# Antibody Fv edits against a HicA family toxin

The target was an addiction module toxin of the HicA family from Bacteroidales, possibly a single domain of it: MKVLKVKVVMTILEANGWIHVRTRGDHWIYRKEGEARPIPVPGNPNDDLAIGTLKSIFRQAGITDEDLKNY

The starting Fv, numbered sequentially along each chain, was: VH: QVQLQQSGAELVRPGASVTLSCKASGYDFAESFMHWVKQTPVHGLEWIGTILPLPDITAYNQKFKGKAILTAGKSSSTAYMELRSLTSEDSAVYYCTGFADRNRYWGQGTLVTVSA VL: DVVMTQTPLSLPVSLGDQASISCRSSQSLSSSNISRGFHWYLQKPGQSPNLLIYKVSNRASGVPDRFSGSGSGTDFTLKISRVEAEDLGVYFCSQTRYTPYTFGGGTKLEIK

Computed backbone of the complex, before any changes:
Amino acid sequence: MKVLKVKVVMTILEANGWIHVRTRGDHWIYRKEGEARPIPVPGNPNDDLAIGTLKSIFRQAGITDEDLKNY
Amino acid sequence: QVQLQQSGAELVRPGASVTLSCKASGYDFAESFMHWVKQTPVHGLEWIGTILPLPDITAYNQKFKGKAILTAGKSSSTAYMELRSLTSEDSAVYYCTGFADRNRYWGQGTLVTVSA
Amino acid sequence: DVVMTQTPLSLPVSLGDQASISCRSSQSLSSSNISRGFHWYLQKPGQSPNLLIYKVSNRASGVPDRFSGSGSGTDFTLKISRVEAEDLGVYFCSQTRYTPYTFGGGTKLEIK
Repeated sequence: MKVLKVKVVMTILEANGWIHVRTRGDHWIYRKEGEARPIPVPGNPNDDLAIGTLKSIFRQAGITDEDLKNY
Repeated sequence: QVQLQQSGAELVRPGASVTLSCKASGYDFAESFMHWVKQTPVHGLEWIGTILPLPDITAYNQKFKGKAILTAGKSSSTAYMELRSLTSEDSAVYYCTGFADRNRYWGQGTLVTVSA
Repeated sequence: DVVMTQTPLSLPVSLGDQASISCRSSQSLSSSNISRGFHWYLQKPGQSPNLLIYKVSNRASGVPDRFSGSGSGTDFTLKISRVEAEDLGVYFCSQTRYTPYTFGGGTKLEIK
């Protein structure tokens, strides 16, 4: 898995049915109906997102390597 | 007990607009997505869009952008859908639907008939 | 848009029969064990749709265990082990993985 910019992660979440519902501080809060936990995405859109955080976000969102192959 | 109560049937002329309502009770309306669905014999079930009342975020099926406008009254726990510039293609049953406590609840449907 | 194709369009049965309904999606809907965006609904005559199975295989509250859902990728199946009179109506599959959310065209379960 390569490093991705925050704005790319936001695009991937939205393509997978997650909706940006609010921003708290530097965190973009995403929700999806039927999923109990929101997903916070930290940072500014042009920043690179740390690999550990990236993996955690994708795990929470149910996003697979297949979903990522065009990014 | 979750209930979604929709407004009554509408008979309207082409070119007019109509606003349908969906009053929710028994769950956290403000923090829950409310969806609207169109049903016709020809096209079956079609998702129109969704609203999250707090903080008033909407997302639409592109097919219905400009046709449907979703709003919500958080204090009254009521979702609204305005259908604009009505044509005969807008004649349908319209449902509101929300998700709470691991189940999906549907309103009873509102029949809209567009007739000259 | 993700196209949901149901077969058969009409399924005549005798009470007590096993019934099987298929739904095929134009894009893969199963990925991980999270957010499987495939569901089944039953619309009985004169009623709103009612959730039957969510996330492929989970029965909604109050749904009898004679209903089961399975599948992955693009191919999904609803089975009814012993059809009862209250099971009659139109079954719809739906997907919520990708926007716009879409529904299958329906399968009418009816007595032969």

Every structure and effect described here was predicted by computation, not measured.

## VH R104->P

The R104->P mutant underperformed in silico, and the parent was kept. In CDR-H3, R104 had formed a salt bridge with target E33, whereas the mutant could not be placed reliably. Proline removes the charge and constrains the backbone, and either may have mattered.

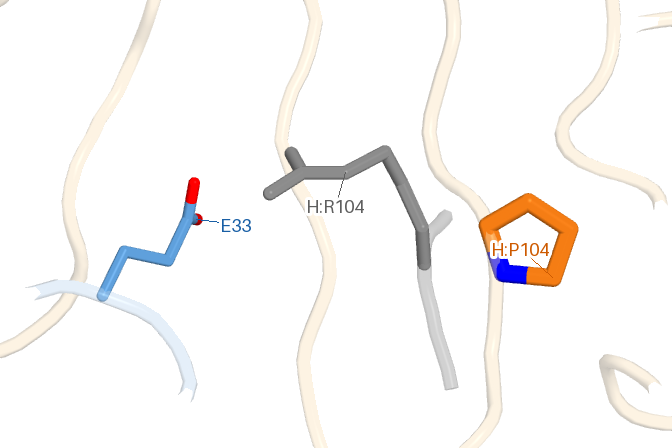
VH R104->P is shown near target E33, with the old side chain gray, the new one orange and target residues blue. The close-ups each come from a single predicted structure, whose polar contacts are dashed; the text follows the consensus of the predictions, so the two can differ.

## VH P55->D

P55->D left predicted binding about the same and was not retained. This CDR-H2 position traded packing on target V21 for a salt bridge with target R22. Elsewhere, VL I34 lost its packing on target G62, and VL K55 its salt bridge with target E35, so gains and losses may have cancelled.

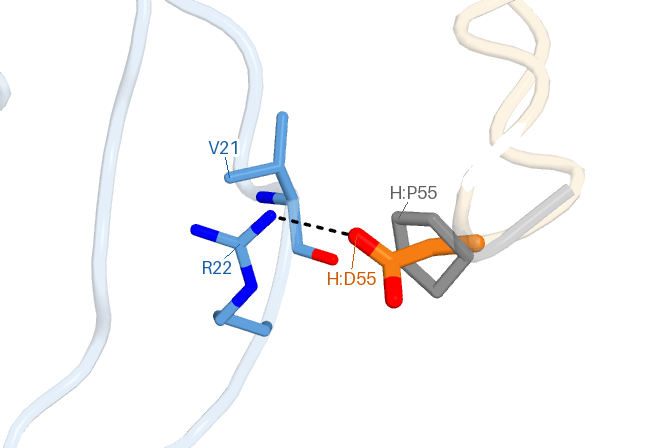
VH P55->D is shown with target V21 and R22.

## VL R97->P

With R97->P in CDR-L3, predicted binding was weaker, and the parent stood. Arginine had hydrogen-bonded to target N16 and paired with target D67, while proline only grazed the surface. VH H35 gained packing on target E33, but VL K55 again lost its salt bridge. The missing polar contacts probably contributed to the decline.

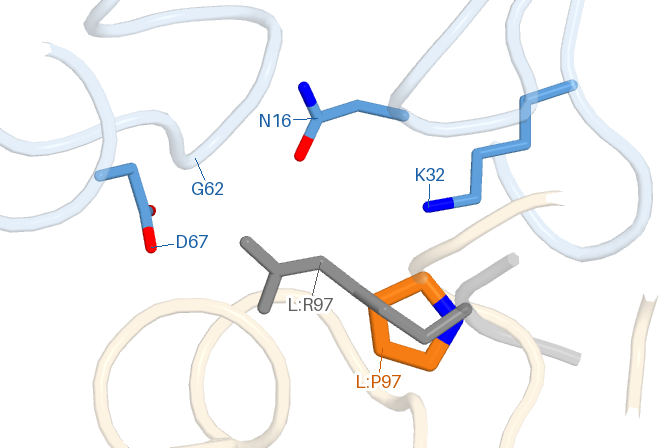
VL R97->P is shown with target N16, K32, G62 and D67.

## VL S35->N

S35->N made no appreciable difference in silico and was set aside. The CDR-L1 serine had lacked a stable contact, whereas asparagine hydrogen-bonded to target K32 and the backbone of target A61. Such bonds replace bonds to water, which may explain the absence of a net gain.

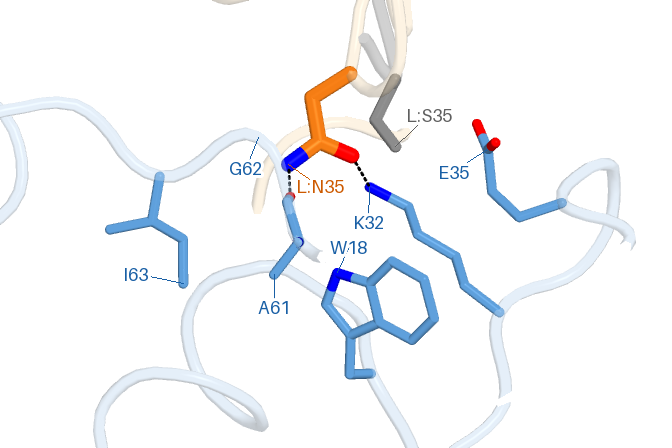
VL S35->N is shown among target residues including K32 and A61.

## VH F33->K

By the model, the F33->K mutant was far less likely to bind, and it was discarded. The CDR-H1 phenylalanine had rested on target I19, R31 and E33; with lysine, no dependable arrangement emerged. A flexible, charged chain presumably could not replace a flat ring spanning the nonpolar parts of three side chains.

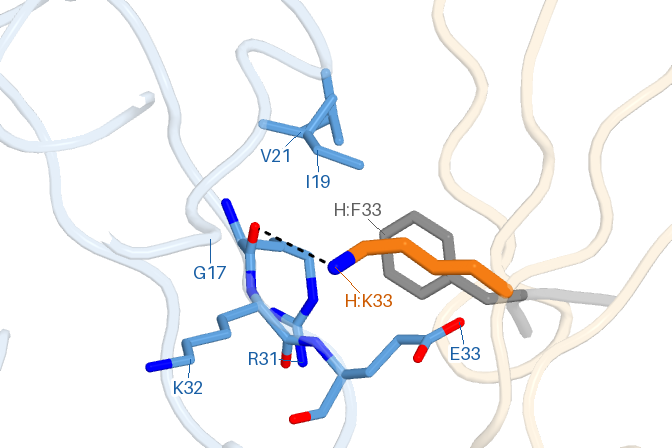
VH F33->K is shown among target residues including I19, R31 and E33.

## VH E31->Y + VL K55->D

This double mutant underperformed the parent in silico and was dropped. VH E31 had formed a salt bridge and a backbone hydrogen bond with target R31, and VL K55 had paired with target E35. The mutant's placement was uncertain. Removing one complementary charge and reversing another could account for the result, but the edits were not tested separately.

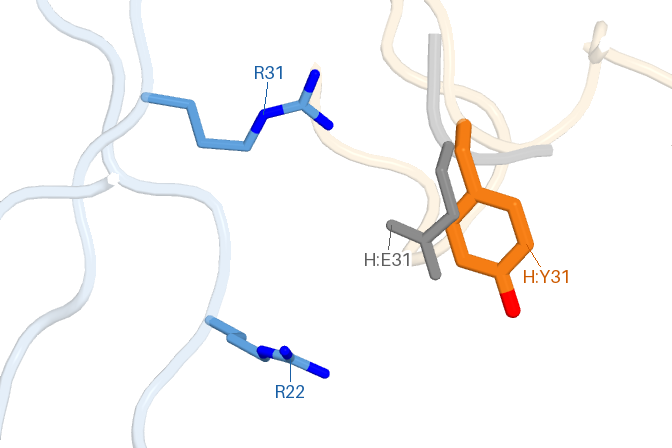
VH E31->Y is shown with target R22 and R31.

## VL T99->S

T99->S strengthened predicted binding, and the mutant became the parent. Threonine had made no consistent contact, but serine formed a backbone-to-backbone hydrogen bond with target A15, and VL T96 gained a backbone bond to target K32. Since both bonds used the binder's main chain, losing the methyl group may have let CDR-L3 settle against the target.

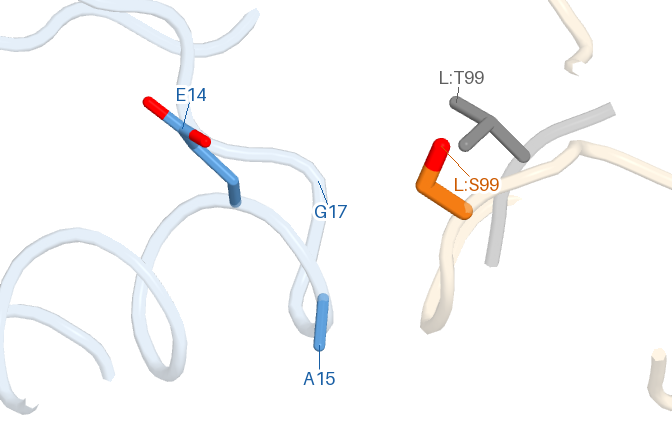
VL T99->S is shown with target E14, A15 and G17.

## VH F33->V + VL R36->S

Predicted binding was much weaker with F33->V + R36->S, and neither edit was kept. The complex could not be modelled with confidence. VL R36 had held no lasting contact, so the likelier cause was the exchange of the VH ring for a valine too small to cover target I19, R31 and E33.

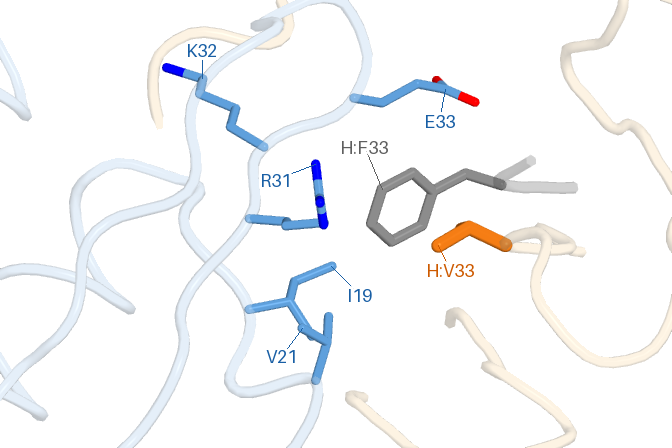
VH F33->V is shown among target residues including I19, R31 and E33.

## VH T50->S + VL R36->K

Although conservative, this pair underperformed in silico and left the parent in place. VH T50 had only brushed target I19, a contact serine did not maintain, and neither residue at VL 36 engaged the target steadily. The contacts did not explain the loss.

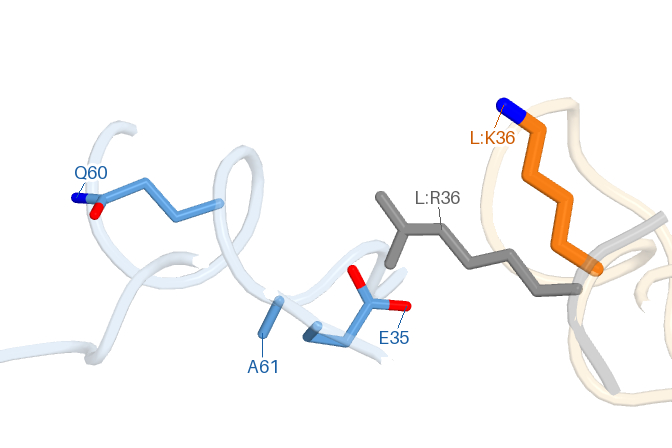
VL R36->K is shown with target E35, Q60 and A61.

## VL R97->K

The R97->K mutant was more likely to bind, by the model, and replaced the parent. Lysine preserved the salt bridge with target D67, the backbone bond to target K32 and the bond to the backbone of target G62. A hydrogen bond to target N16 disappeared, as did the close approach of arginine's positive charge to target K32. Easing that repulsion while still pairing with the aspartate plausibly explained the gain.

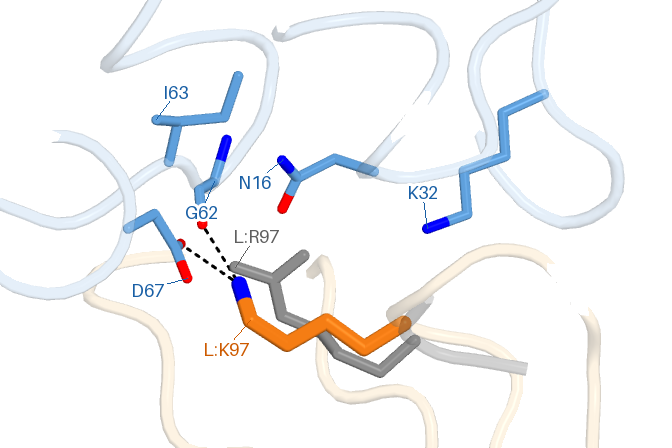
VL R97->K is shown among target residues including N16, K32, G62 and D67.

## VL S31->Q + VL S35->R

In silico, S31->Q + S35->R was level with the parent and was not adopted. Glutamine gave up serine's faint contacts with target G62 and T64. Arginine, replacing a serine that skimmed target E35, packed on target E35 and Q60 and bonded to the backbone of target R59 and Q60. Again, added contacts at VL 35 came with no overall benefit.

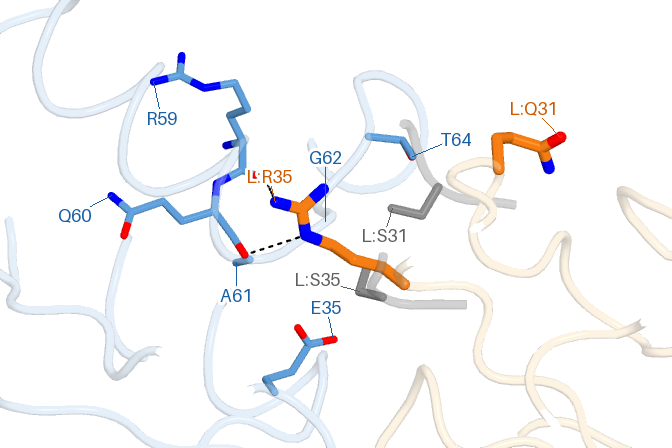
VL S31->Q + S35->R is shown with target E35, R59, Q60, A61, G62 and T64.

## VH F99->L + VL Y101->Q

This mutant outperformed the parent in silico, and both edits were carried forward. Leucine in CDR-H3 packed on target E33 as phenylalanine had, while glutamine in CDR-L3 lost tyrosine's marginal contacts with target G17 and K32. VH E31 also lost its salt bridge with target R31. The contacts offered no clear reason for the gain, and neither edit could be credited alone.

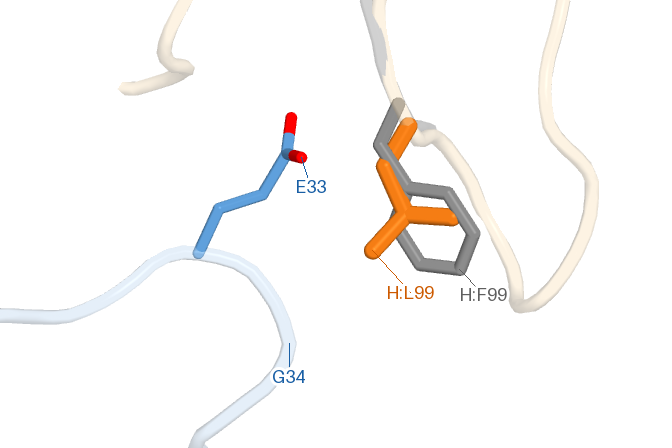
VH F99->L is shown with target E33 and G34.

## VL T96->Q + VL K97->L

T96->Q + K97->L weakened predicted binding and was rejected. Glutamine lost the backbone bond from VL 96 to target K32. Leucine kept its own backbone bond to that residue but lacked the salt bridge with target D67 and the hydrogen bonds to target N16 and G62 that lysine made in this parent. Together with the proline mutant, this suggested a preference for positive charge at VL 97, although T96->Q may have contributed.

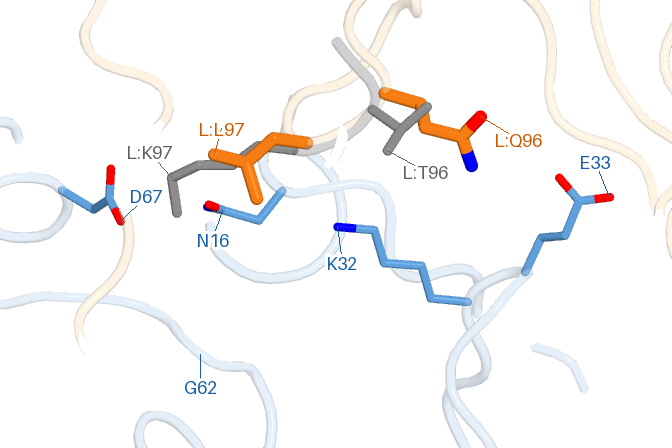
VL T96->Q + K97->L is shown with target N16, K32, E33, G62 and D67.

## VH F33->I

The F33->I mutant underperformed by a wide margin in silico, so phenylalanine stayed. Isoleucine packed on target E33 but no longer on target I19 or R31. VH L52 also lost packing on target R31, and VL K97 its bond to target N16, while VL I34 gained packing on target A61. Hydrophobicity alone seemed insufficient without the breadth of the ring.

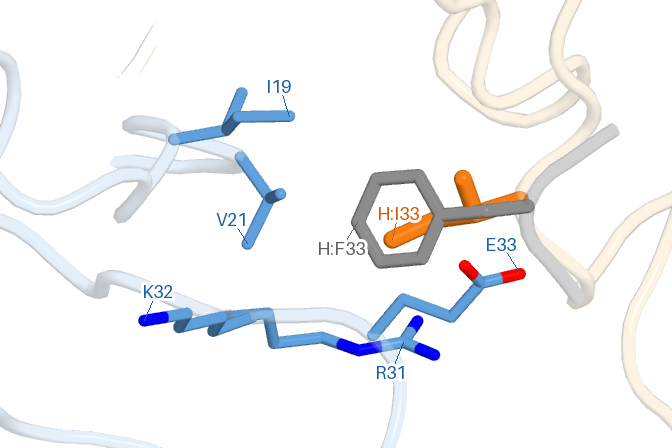
VH F33->I is shown among target residues including I19, R31 and E33.

## VH I57->V + VL G37->L

Predicted binding was stronger with I57->V + G37->L, and both edits were kept. Valine in CDR-H2 retained the packing on target V21, and leucine lightly touched target K32 and E35, where glycine had made no stable contact. VL I34 gained packing on target E35, while VH L52 lost it on target R31. Leucine may have steadied CDR-L1, but its effect was not isolated.

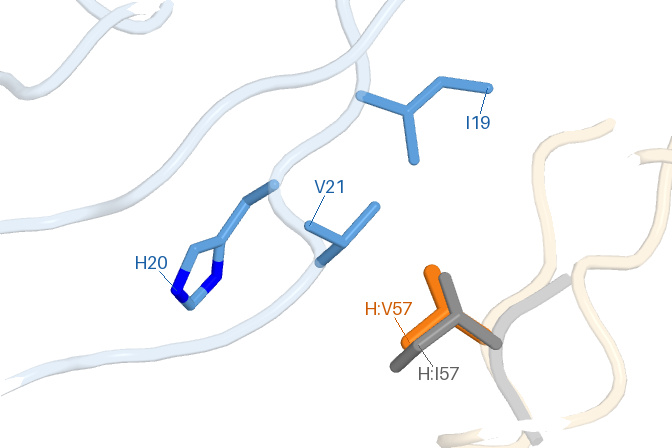
VH I57->V is shown with target I19, H20 and V21.

## The resulting design and the target's preferences

The best design combined VH I57->V + F99->L with VL G37->L + R97->K + T99->S + Y101->Q. It had a confidently modelled interface and far outperformed the starting Fv in silico.

Its sequence was: VH: QVQLQQSGAELVRPGASVTLSCKASGYDFAESFMHWVKQTPVHGLEWIGTILPLPDVTAYNQKFKGKAILTAGKSSSTAYMELRSLTSEDSAVYYCTGLADRNRYWGQGTLVTVSA VL: DVVMTQTPLSLPVSLGDQASISCRSSQSLSSSNISRLFHWYLQKPGQSPNLLIYKVSNRASGVPDRFSGSGSGTDFTLKISRVEAEDLGVYFCSQTKYSPQTFGGGTKLEIK

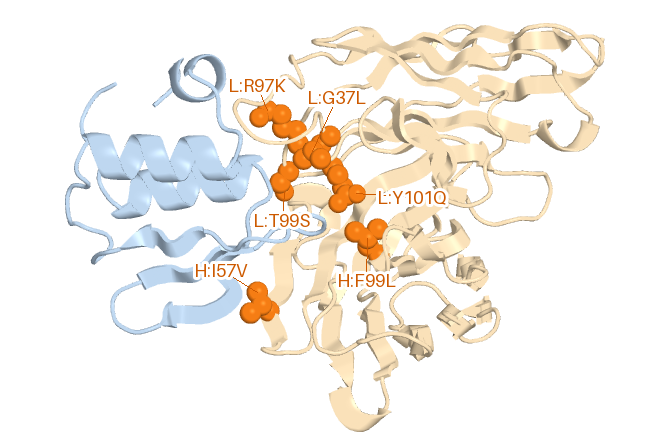
The final complex is shown with the target pale blue, the binder pale orange and the side chains that differ from the start as orange spheres.

On VH, the predictions favored the aromatic ring of F33 across target I19, R31 and E33, with small or medium nonpolar residues at VH 52, 57 and 59 covering target V21 and I19. Target E33 was held by a salt bridge from VH R104, a hydrogen bond from VH H35 and packing from VH L99.

On VL, they favored a positive residue at 97 facing target D67, with lysine preferred to arginine near target K32. Serine at VL 99 and threonine at VL 96 accompanied backbone bonds to target A15 and K32. VL Y98 engaged target N16 and D67, and VL 31 to 34 lay along target R59 to I63.

The predictions argued most strongly against replacing VH F33, and also against proline at VH 104 or an uncharged residue at VL 97. Adding polar contacts at VH 55 or VL 35 brought no predicted advantage.